# Variants of a nanobody against a Holdemanella biformis nuclease domain protein

The target is the Phage-Barnase-EndoU-ColicinE5/D-RelE like nuclease 4 domain-containing protein from Holdemanella biformis.

Target sequence: MYKPNERDKEIFRQRIIKGAQLFDKYLLHKEFIIITIDFEIYKVTFKKKEFLHLTGLTVNVGENLFYDLCKSSKISKNNINNFQRHNKNTLMTKTENINKLIKFIYADASTNLILKDFIMSSAPNRPFPCAIENSKENMVLAFAKTNNLGLKAKSLRKKTNNEIYTSSHLILAIFSKEENDALANSIVYIKNTRNLLECPNINEYVSIKILNKFIELK

Starting nanobody, numbered sequentially along the chain: EVQLLESGGGEVQPGGSLRLSCAASGFPISISSTSWYRQAPGKQREWVSEISIAGITFYAESVKGRFTISRDNAKNTLYLQMSSLRAEDTAVYYCAKYGYSEEEGDFPHWGQGTLVTVKP

Predicted structure:
């Protein structure tokens, strides 16, 4: 069982504060529409309650309070428990990578992959409908089902050679919407505008305002 | 016919500033992720900075706090504002965009580059 010293707790504290602020600004309260080059569509979200799990830390406050304290810079080293479930190297990796979480959505996705029916070797009985592989950061973000047929970010981890999935797919486009909007009205990533207009039923997910931009470009 | 034309390079003293420009044509910069790379003599080309379609900026640790990437969508131009320049920043700077070709797969489009020399 790992017992972080004061220096390690301060490193974790600074990382989770920055991580929560980026999460709040760019990910929370949005739905992202991810379209693969094979025209599969994934609706993904990021939930406040899942932030603690993504850090991997063991703490003495509940999930929502943890997030609020991190976002407001009020989380203290005393909130980080003296005994951690993960070893030091794992926690240093997870807390460093929480600051890179926005890269799965907003950074250039040209080398990123959707991994379908993703199973981690460390948890073979816990399948995920999909994951995003970020090859540049050597990371994987797995998504679990929500109540509304969408997906929520659940597990952030270092890529290994032992993961199982049925197929992998390049990302054609990512759009975003505020969670209460019916259709996406913001562009996050586009690989190829020409192929995007061939996607069946894209108008069920993306506003006509956005689609008209691609008609004018072709 | 994607084209990327870098300019603004030159010689500066340590601690000095330069602003690089990359004029893009053949594609709208507003719907492309675009990046700056650099290559020092005898070294491999390294990533410096990126601005996403959504306008979110990313930086290599070696330049964070000193360099600022930006773009002007109306002028179809990418910029790199460099400050607090050091000798190790001496390199040819390239702007880049990834393209996709069914025959070649993912590939970057590069400009010809602009030389930045920080005097020792």
């Amino acid at each position: 069982m790992y017992k972080p010293n004061e220096r390690d707790k301060e490193i974790f504290r600074q990382r989770i504060i920055k991580g929560a602020q980026l999460f709040d600004k760019y990910l929370l309260h949005k739905e992202f529409i991810i379209i693969t080059i094979d025209f599969e569509i994934y609706k993904v979200t990021f939930k406040k309650k899942e932030f603690l799990h993504l850090t991997g830390l063991t703490v003495n406050v509940g999930e929502n309070l943890f997030y609020d304290l991190c976002k407001s810079s009020k989380i203290s080293k005393n909130n980080i428990n003296n005994f951690q479930r993960h070893n030091k190297n794992t926690l240093m990796t997870k807390t460093e990578n929480i600051n890179k979480l926005i890269k799965f959505i907003y950074a250039d996705a040209s080398t990123n992959l959707i991994l379908k029916d993703f199973i981690m070797s460390s948890a073979p009985n816990r399948p995920f409908p999909c994951a995003i592989e970020n090859s540049k950061e050597n990371m994987v973000l797995a998504f679990a089902k929500t109540n509304n047929l969408g997906l929520k970010a659940k597990s952030l981890r270092k890529k290994t050679n032992n993961e199982i999935y049925t197929s992998s797919h390049l990302i054609l486009a990512i759009f975003s919407k505020e969670e209460n909007d019916a259709l996406a009205n913001s562009i996050v990533y586009i690989k190829n505008t020409r192929n995007l207009l061939e996607c069946p039923n894209i108008n069920e997910y993306v506003s006509i305002k956005i689609l008209n931009k691609f008609i004018e470009l072709k | 016919e994607v084209q990327l034309l870098e300019s603004g390079g030159g010689e500066v003293q340590p601690g000095g500033s330069l602003r690089l420009s990359c004029a893009a044509s053949g594609f709208p910069i507003s719907i492309s992720s675009t990046s700056w790379y650099r290559q020092a003599p005898g070294k491999q080309r390294e990533w410096v900075s990126e601005i996403s379609i959504a306008g979110i900026t990313f930086y290599a640790e070696s330049v964070k706090g000193r360099f600022t990437i930006s773009r002007d969508n109306a002028k179809n131009t990418l910029y790199l504002q460099m400050s607090s320049l050091r000798a190790e920043d001496t390199a040819v700077y390239y702007c880049a965009k990834y393209g996709y070709s069914e025959e070649e797969g993912d590939f970057p489009h590069w400009g010809q580059g602009t030389l930045v020399t920080v005097k020792p």

Every structure and outcome here is computed, with rankings set by a predicted score and nothing measured in an assay.

Mutant 1. Y100W+D106P, both in CDR3, ranks better than the starting design. Proline gives up the aspartate's salt bridge to target K191 and rests against target S110 and T111. The larger tryptophan stays on target K191 and reaches L170, while binder Y98 picks up target T111. The added packing seems to outweigh the lost charge pair, though neither change is tested alone. Both are carried forward.

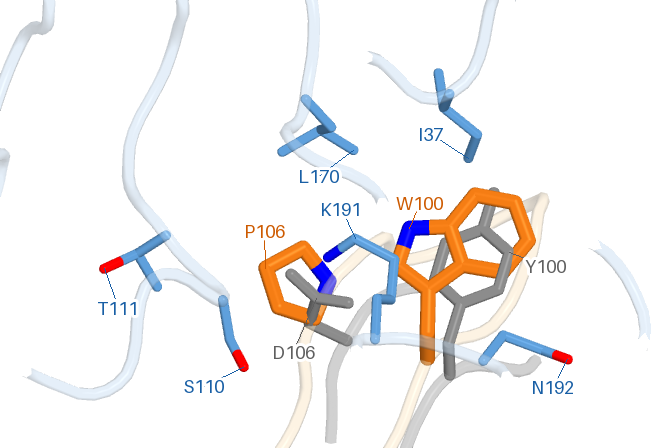
Y100W+D106P near target S110, T111, L170 and K191, with old side chains gray, new ones orange and target residues blue. Throughout, dashed lines are the polar contacts of just the one model drawn; the description keeps to bonds found in a majority of the models.

Mutant 2. S33H+Y98F ranks far worse than mutant 1. Beforehand, S33 in CDR1 sits against target D108, and Y98 in CDR3 lies on target S110 and T111. The mutant cannot be placed reliably on the target, so its contacts are unknown. Histidine may crowd this polar loop, and phenylalanine lacks a hydroxyl that may suit it.

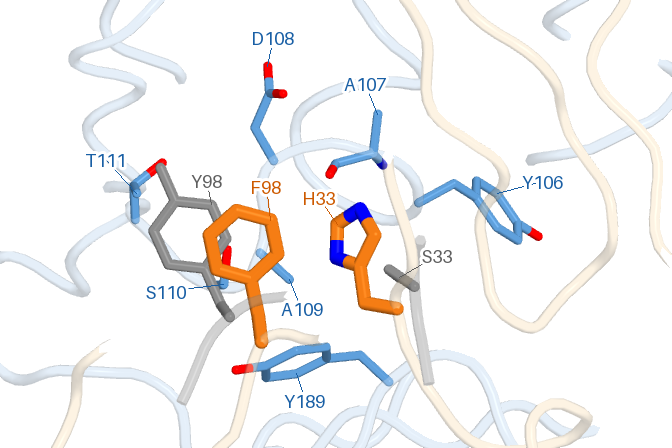
S33H+Y98F beside target D108, S110 and T111.

Mutant 3. With S52D+I53N+F58M, all in CDR2, the design is far inferior by the score. In the best design so far, binder I53 covers the target strand from I187 to I190, binder F58 lies against target I102, K103, Y106 and A107, and binder S52 grazes target Y106. No dependable complex emerges for the mutant. Adding charge and polarity while removing an aromatic ring plausibly spoils a largely hydrophobic fit.

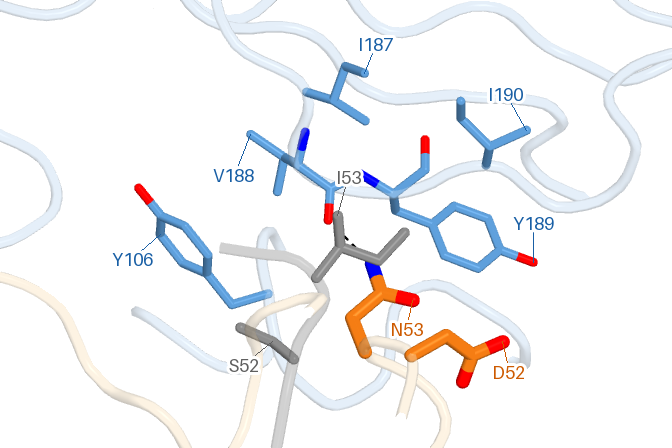
S52D+I53N with target Y106 and I187 to I190.

Mutant 4. I31L+G99S+W100Y ranks far better than mutant 1 and becomes the best design so far. In CDR1, I31 rests on target L217, whereas leucine only brushes target I187, I190 and L217. CDR3 position 99 has no lasting contact as glycine or serine. The restored tyrosine holds target L170 and K191 just as tryptophan does, so the larger ring appears unnecessary, and binder P106 now reaches L170 too. These modest shifts do not readily explain so large a gain.

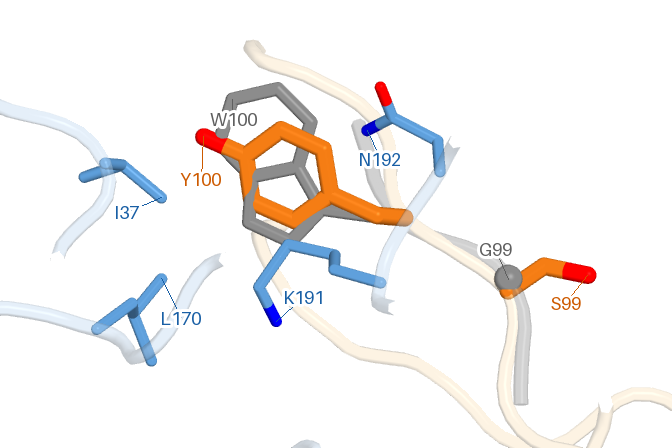
G99S+W100Y with target I37, L170, K191 and N192.

Mutant 5. The CDR2 pair E50D+F58Y ranks far worse than mutant 4. Binder E50 ordinarily lies against target A107 and D108 and hydrogen bonds to the D108 backbone, next to the patch that binder F58 covers. The mutant's placement is uncertain. Both changes look conservative, but the shorter aspartate may fall short of that backbone, and the added hydroxyl may not fit near target I102 and K103.

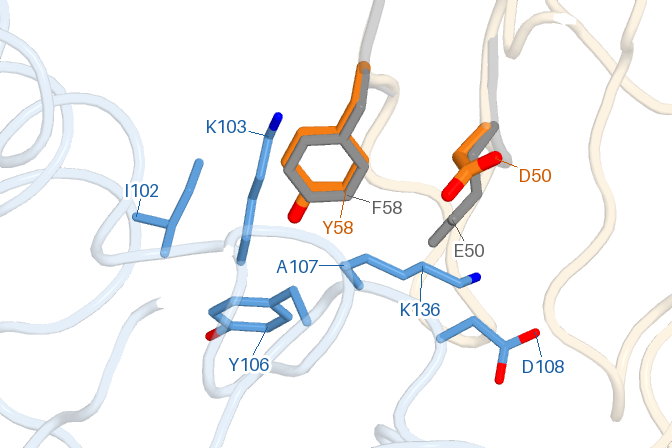
E50D+F58Y laid onto the earlier pose, near target I102, K103, A107 and D108.

Mutant 6. I56V+Y98F+E102A is inferior by the score to mutant 4. In CDR2, valine keeps the isoleucine's contacts with target Y26 and Y106, and CDR3 position 102 has no steady partner either way. The visible loss centers on binder position 98: tyrosine engages target S110, T111 and, in this background, K136, whereas phenylalanine only skims D108 and S110. Binder P106 also leaves target L170. The missing hydroxyl is a likely cause, although it is not isolated.

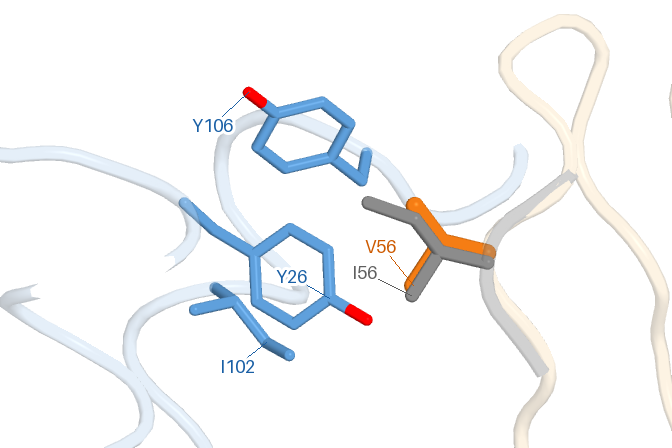
I56V with target Y26, I102 and Y106.

Mutant 7. S52G+I53R+Y98D ranks far worse, and yields no trustworthy arrangement of the two proteins. Arginine brings a charge to where binder I53 meets the hydrophobic target strand, and aspartate removes the ring that lies on target S110, T111 and K136. Glycine drops a side chain that only grazes target Y106, though it could also loosen CDR2. Any of these may contribute.

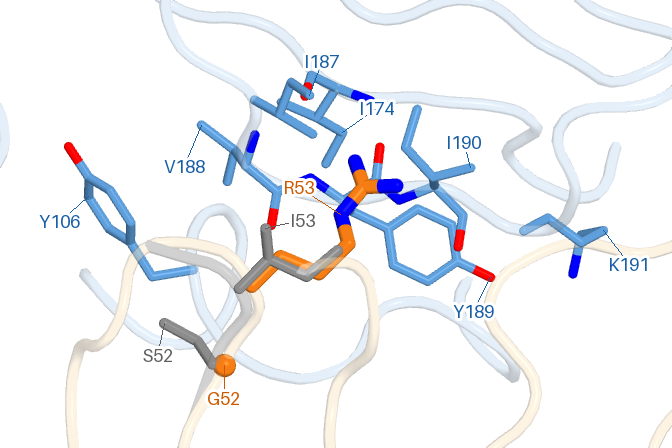
S52G+I53R laid onto the earlier pose, beside target Y106 and I187 to I190.

Mutant 8. A54P+Y98L ranks worse than mutant 4. In CDR2, proline keeps the alanine's contact with target Y106 and adds V188. Leucine, however, retains only target S110, losing T111 and K136, and binder P106 slips off S110. The thinner coverage of this polar loop probably costs more than any benefit from the new CDR2 contact.

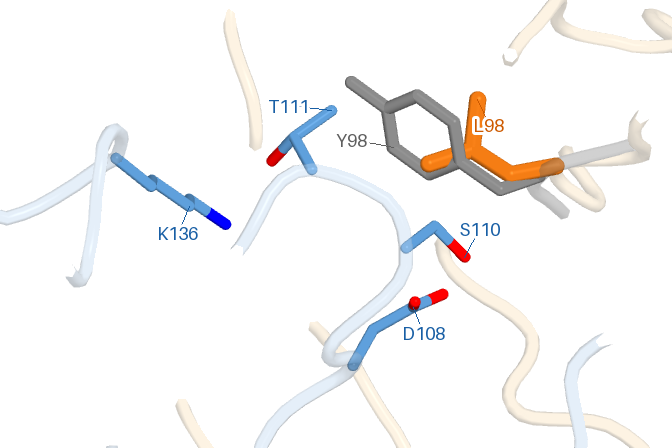
Y98L with target D108, S110, T111 and K136.

Mutant 9. By the score, I56K+E102S is far inferior to the best design so far. The prediction settles on no clear complex, which leaves only the old contacts to reason from. Binder E102 has no stable target contact, while binder I56 nestles against the rings of target Y26 and Y106. A charged lysine at that aromatic site is the likelier problem.

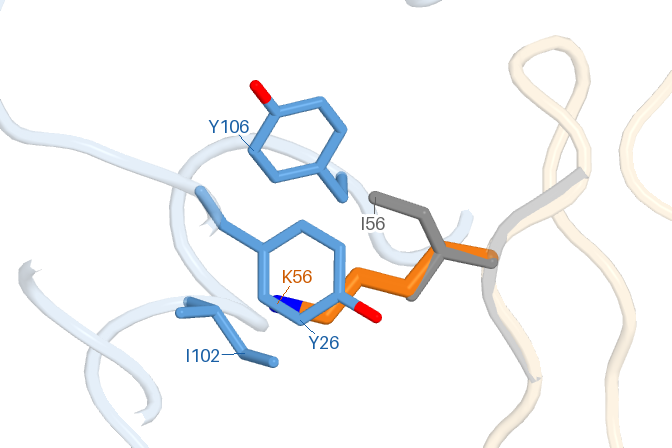
I56K laid onto the earlier pose, near target Y26, I102 and Y106.

Mutant 10. Y100F+E102D ranks about level with mutant 4, which remains the best design so far. Phenylalanine stays on target K191 and trades L170 for S110, and the shortened acid at binder position 102 still finds no steady partner. This suggests that the hydroxyl of binder Y100 matters little when an aromatic ring remains to lie along the lysine.

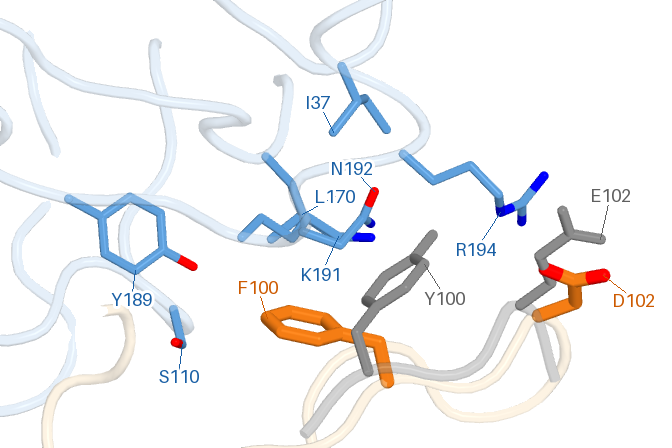
Y100F+E102D with target S110, L170 and K191.

Mutant 11. I56V+E104R is superior by the score to mutant 4, and both changes are carried forward. Valine, one carbon smaller but still branched and hydrophobic, meets target Y26 and Y106 as isoleucine does. CDR3 position 104 reverses its charge without a lasting target contact in either form. The contacts do not explain the gain, but the result suggests that valine is not what holds back mutant 6.

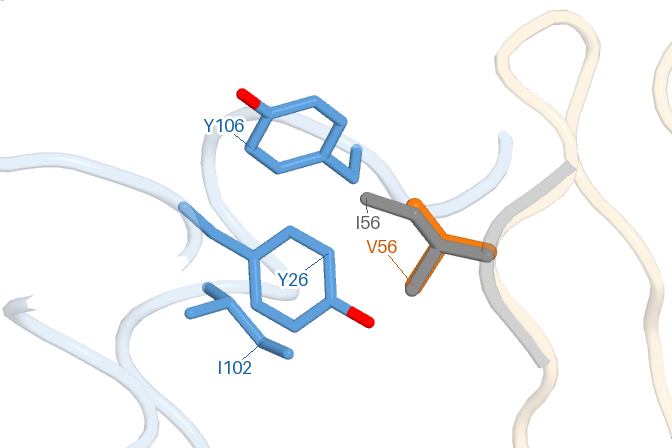
I56V beside target Y26, I102 and Y106.

Mutant 12. F58Y+Y98W ranks far worse than mutant 11. Each change enlarges an aromatic side chain at the interface, where binder F58 meets target I102, K103, Y106 and A107, and binder Y98 meets target S110 and T111. The new contacts cannot be read with confidence, but crowding is a reasonable guess. Mutant 5 shares F58Y and a similar fall, which casts suspicion on that hydroxyl without isolating it.

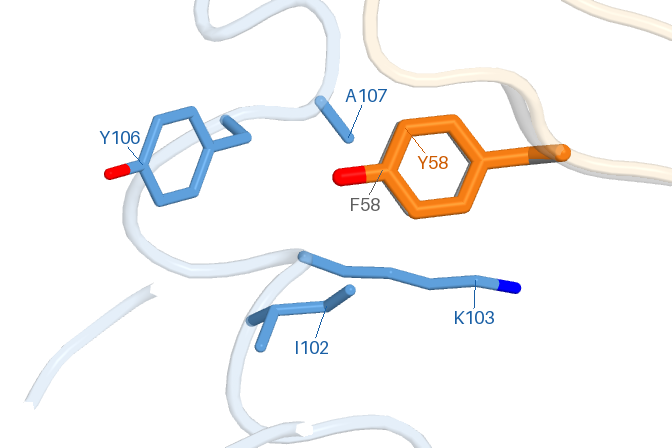
F58Y laid onto the earlier pose, with target I102, K103, Y106 and A107.

Mutant 13. The CDR3 pair Y98F+Y100I is far inferior by the score. As in mutant 6, phenylalanine exchanges firm contact with target S110 and T111 for a light touch on D108 and S110, and binder P106 loses target L170. Isoleucine keeps target K191 but also lets go of L170. Losing the hydroxyl at one position and the ring at the other appears to loosen the fit of CDR3.

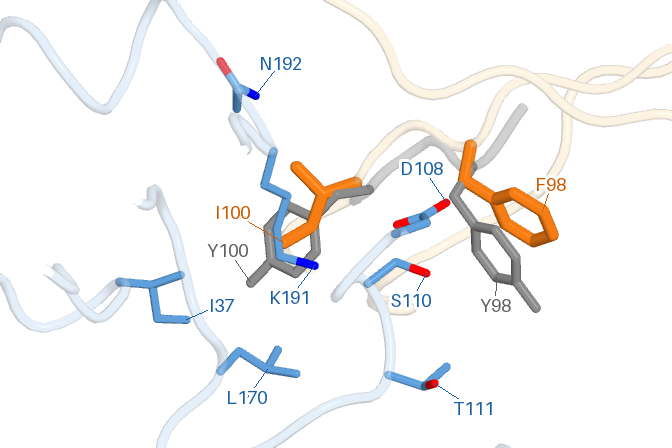
Y98F+Y100I with target D108, S110, T111, L170 and K191.

Mutant 14. V56K+P106T ranks far worse than the best design so far, with no reliable model of the complex. Lysine again replaces a hydrophobic residue beside target Y26 and Y106, echoing mutant 9. Threonine removes the rigid proline ring that rests on target S110, T111 and L170. Since the lysine could account for the drop, the cost of threonine remains unclear.

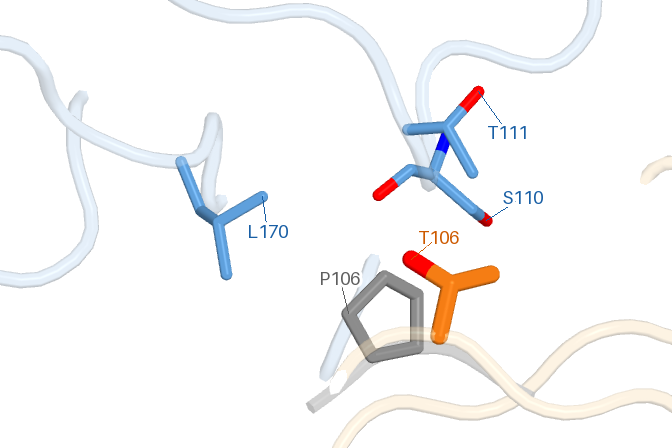
P106T laid onto the earlier pose, near target S110, T111 and L170.

Mutant 15. For I53L+Y98R+Y100R, the ranking is far worse and the binding geometry unresolved. Flexible, charged arginines replace the rings that lie on target S110 and T111 and on L170 and K191, and that lysine could repel binder R100. Leucine keeps binder position 53 hydrophobic but alters the shape offered to the target strand, an effect that cannot be separated here.

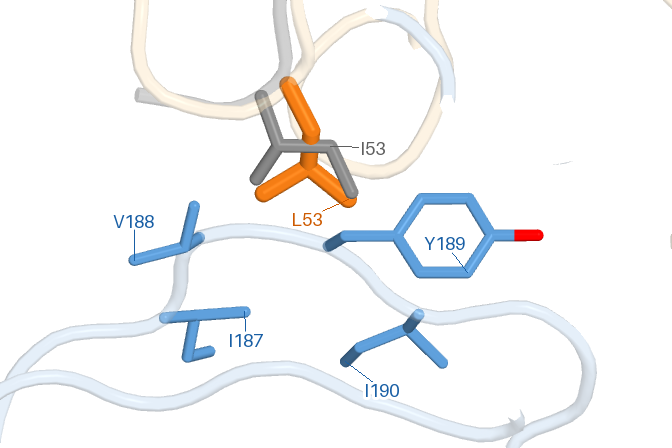
I53L with target I187, V188, Y189 and I190.

Mutant 16. S52F+V56K is far inferior by the score to mutant 11 and has no convincing placement. The small binder S52 only just reaches target Y106, and there may be no room for phenylalanine. Lysine once more takes the place of an aliphatic side chain against target Y26 and Y106. Its poor showing alongside three different changes strengthens the inference that it does not suit this site.

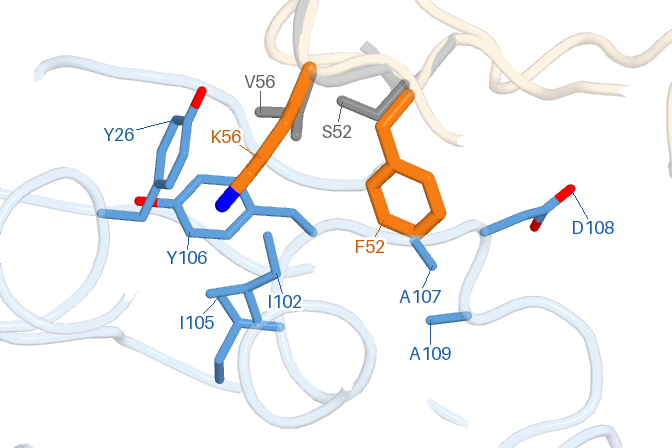
S52F+V56K laid onto the earlier pose, beside target Y26, I102 and Y106.

Mutant 17. F58V+Y98D ranks far worse than mutant 11, and the prediction leaves its position in doubt. Valine is probably too small to span target I102, K103, Y106 and A107 as phenylalanine does. Aspartate strips away the ring that covers target S110 and T111, and may bring a negative charge close to target D108.

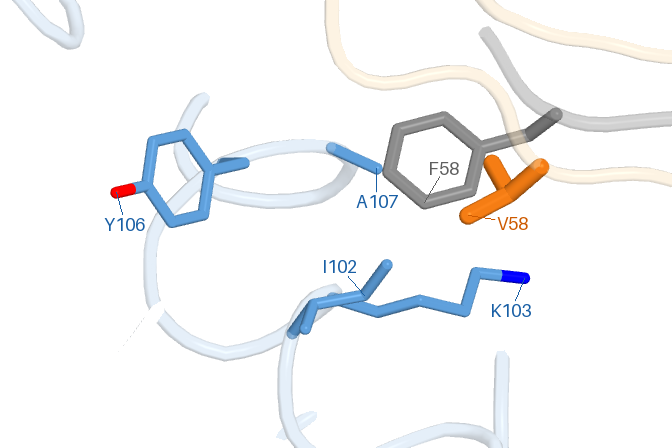
F58V with target I102, K103, Y106 and A107.

The best design overall is mutant 11, which ranks far better than the start and has a confidently predicted interface. It carries I31L+I56V+G99S+E104R+D106P, with position 100 back at its original tyrosine.

Final sequence: EVQLLESGGGEVQPGGSLRLSCAASGFPISLSSTSWYRQAPGKQREWVSEISIAGVTFYAESVKGRFTISRDNAKNTLYLQMSSLRAEDTAVYYCAKYSYSEERGPFPHWGQGTLVTVKP

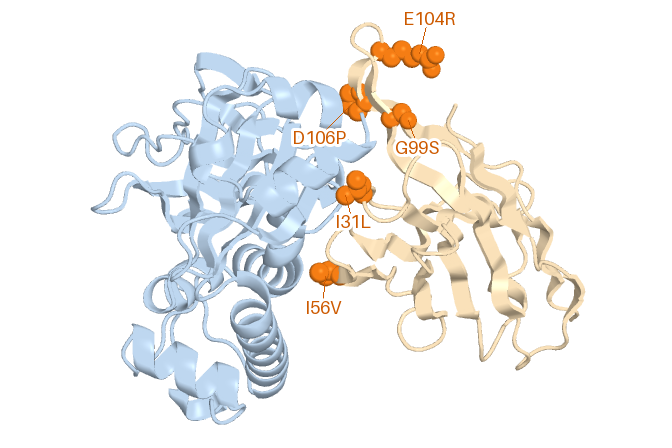
The whole final complex, with the target pale blue, the binder pale orange and side chains that differ from the start as orange spheres.

For this target, the predictions favor a largely hydrophobic CDR2. Binder I53 covers the target strand from I187 to I190, a branched valine or isoleucine at 56 meets target Y26 and Y106, and F58 lies on the target patch from I102 to A107. Beside them, binder E50 has the length to hydrogen bond to the target D108 backbone. In CDR1, the small S33 adjoins target D108, while P28 and L31 rest on target L217.

In CDR3, the predictions favor rings: tyrosine specifically at 98 against target S110 and T111, an aromatic residue at 100 along target K191, and proline at 106 against target S110, T111 and L170, even at the price of a salt bridge. They disfavor polar or charged residues at binder position 53, lysine at 56, and every replacement tried for F58 or Y98, including those that add or remove just a hydroxyl. Because the changes always come in combination, these preferences are inferred from patterns across the mutants.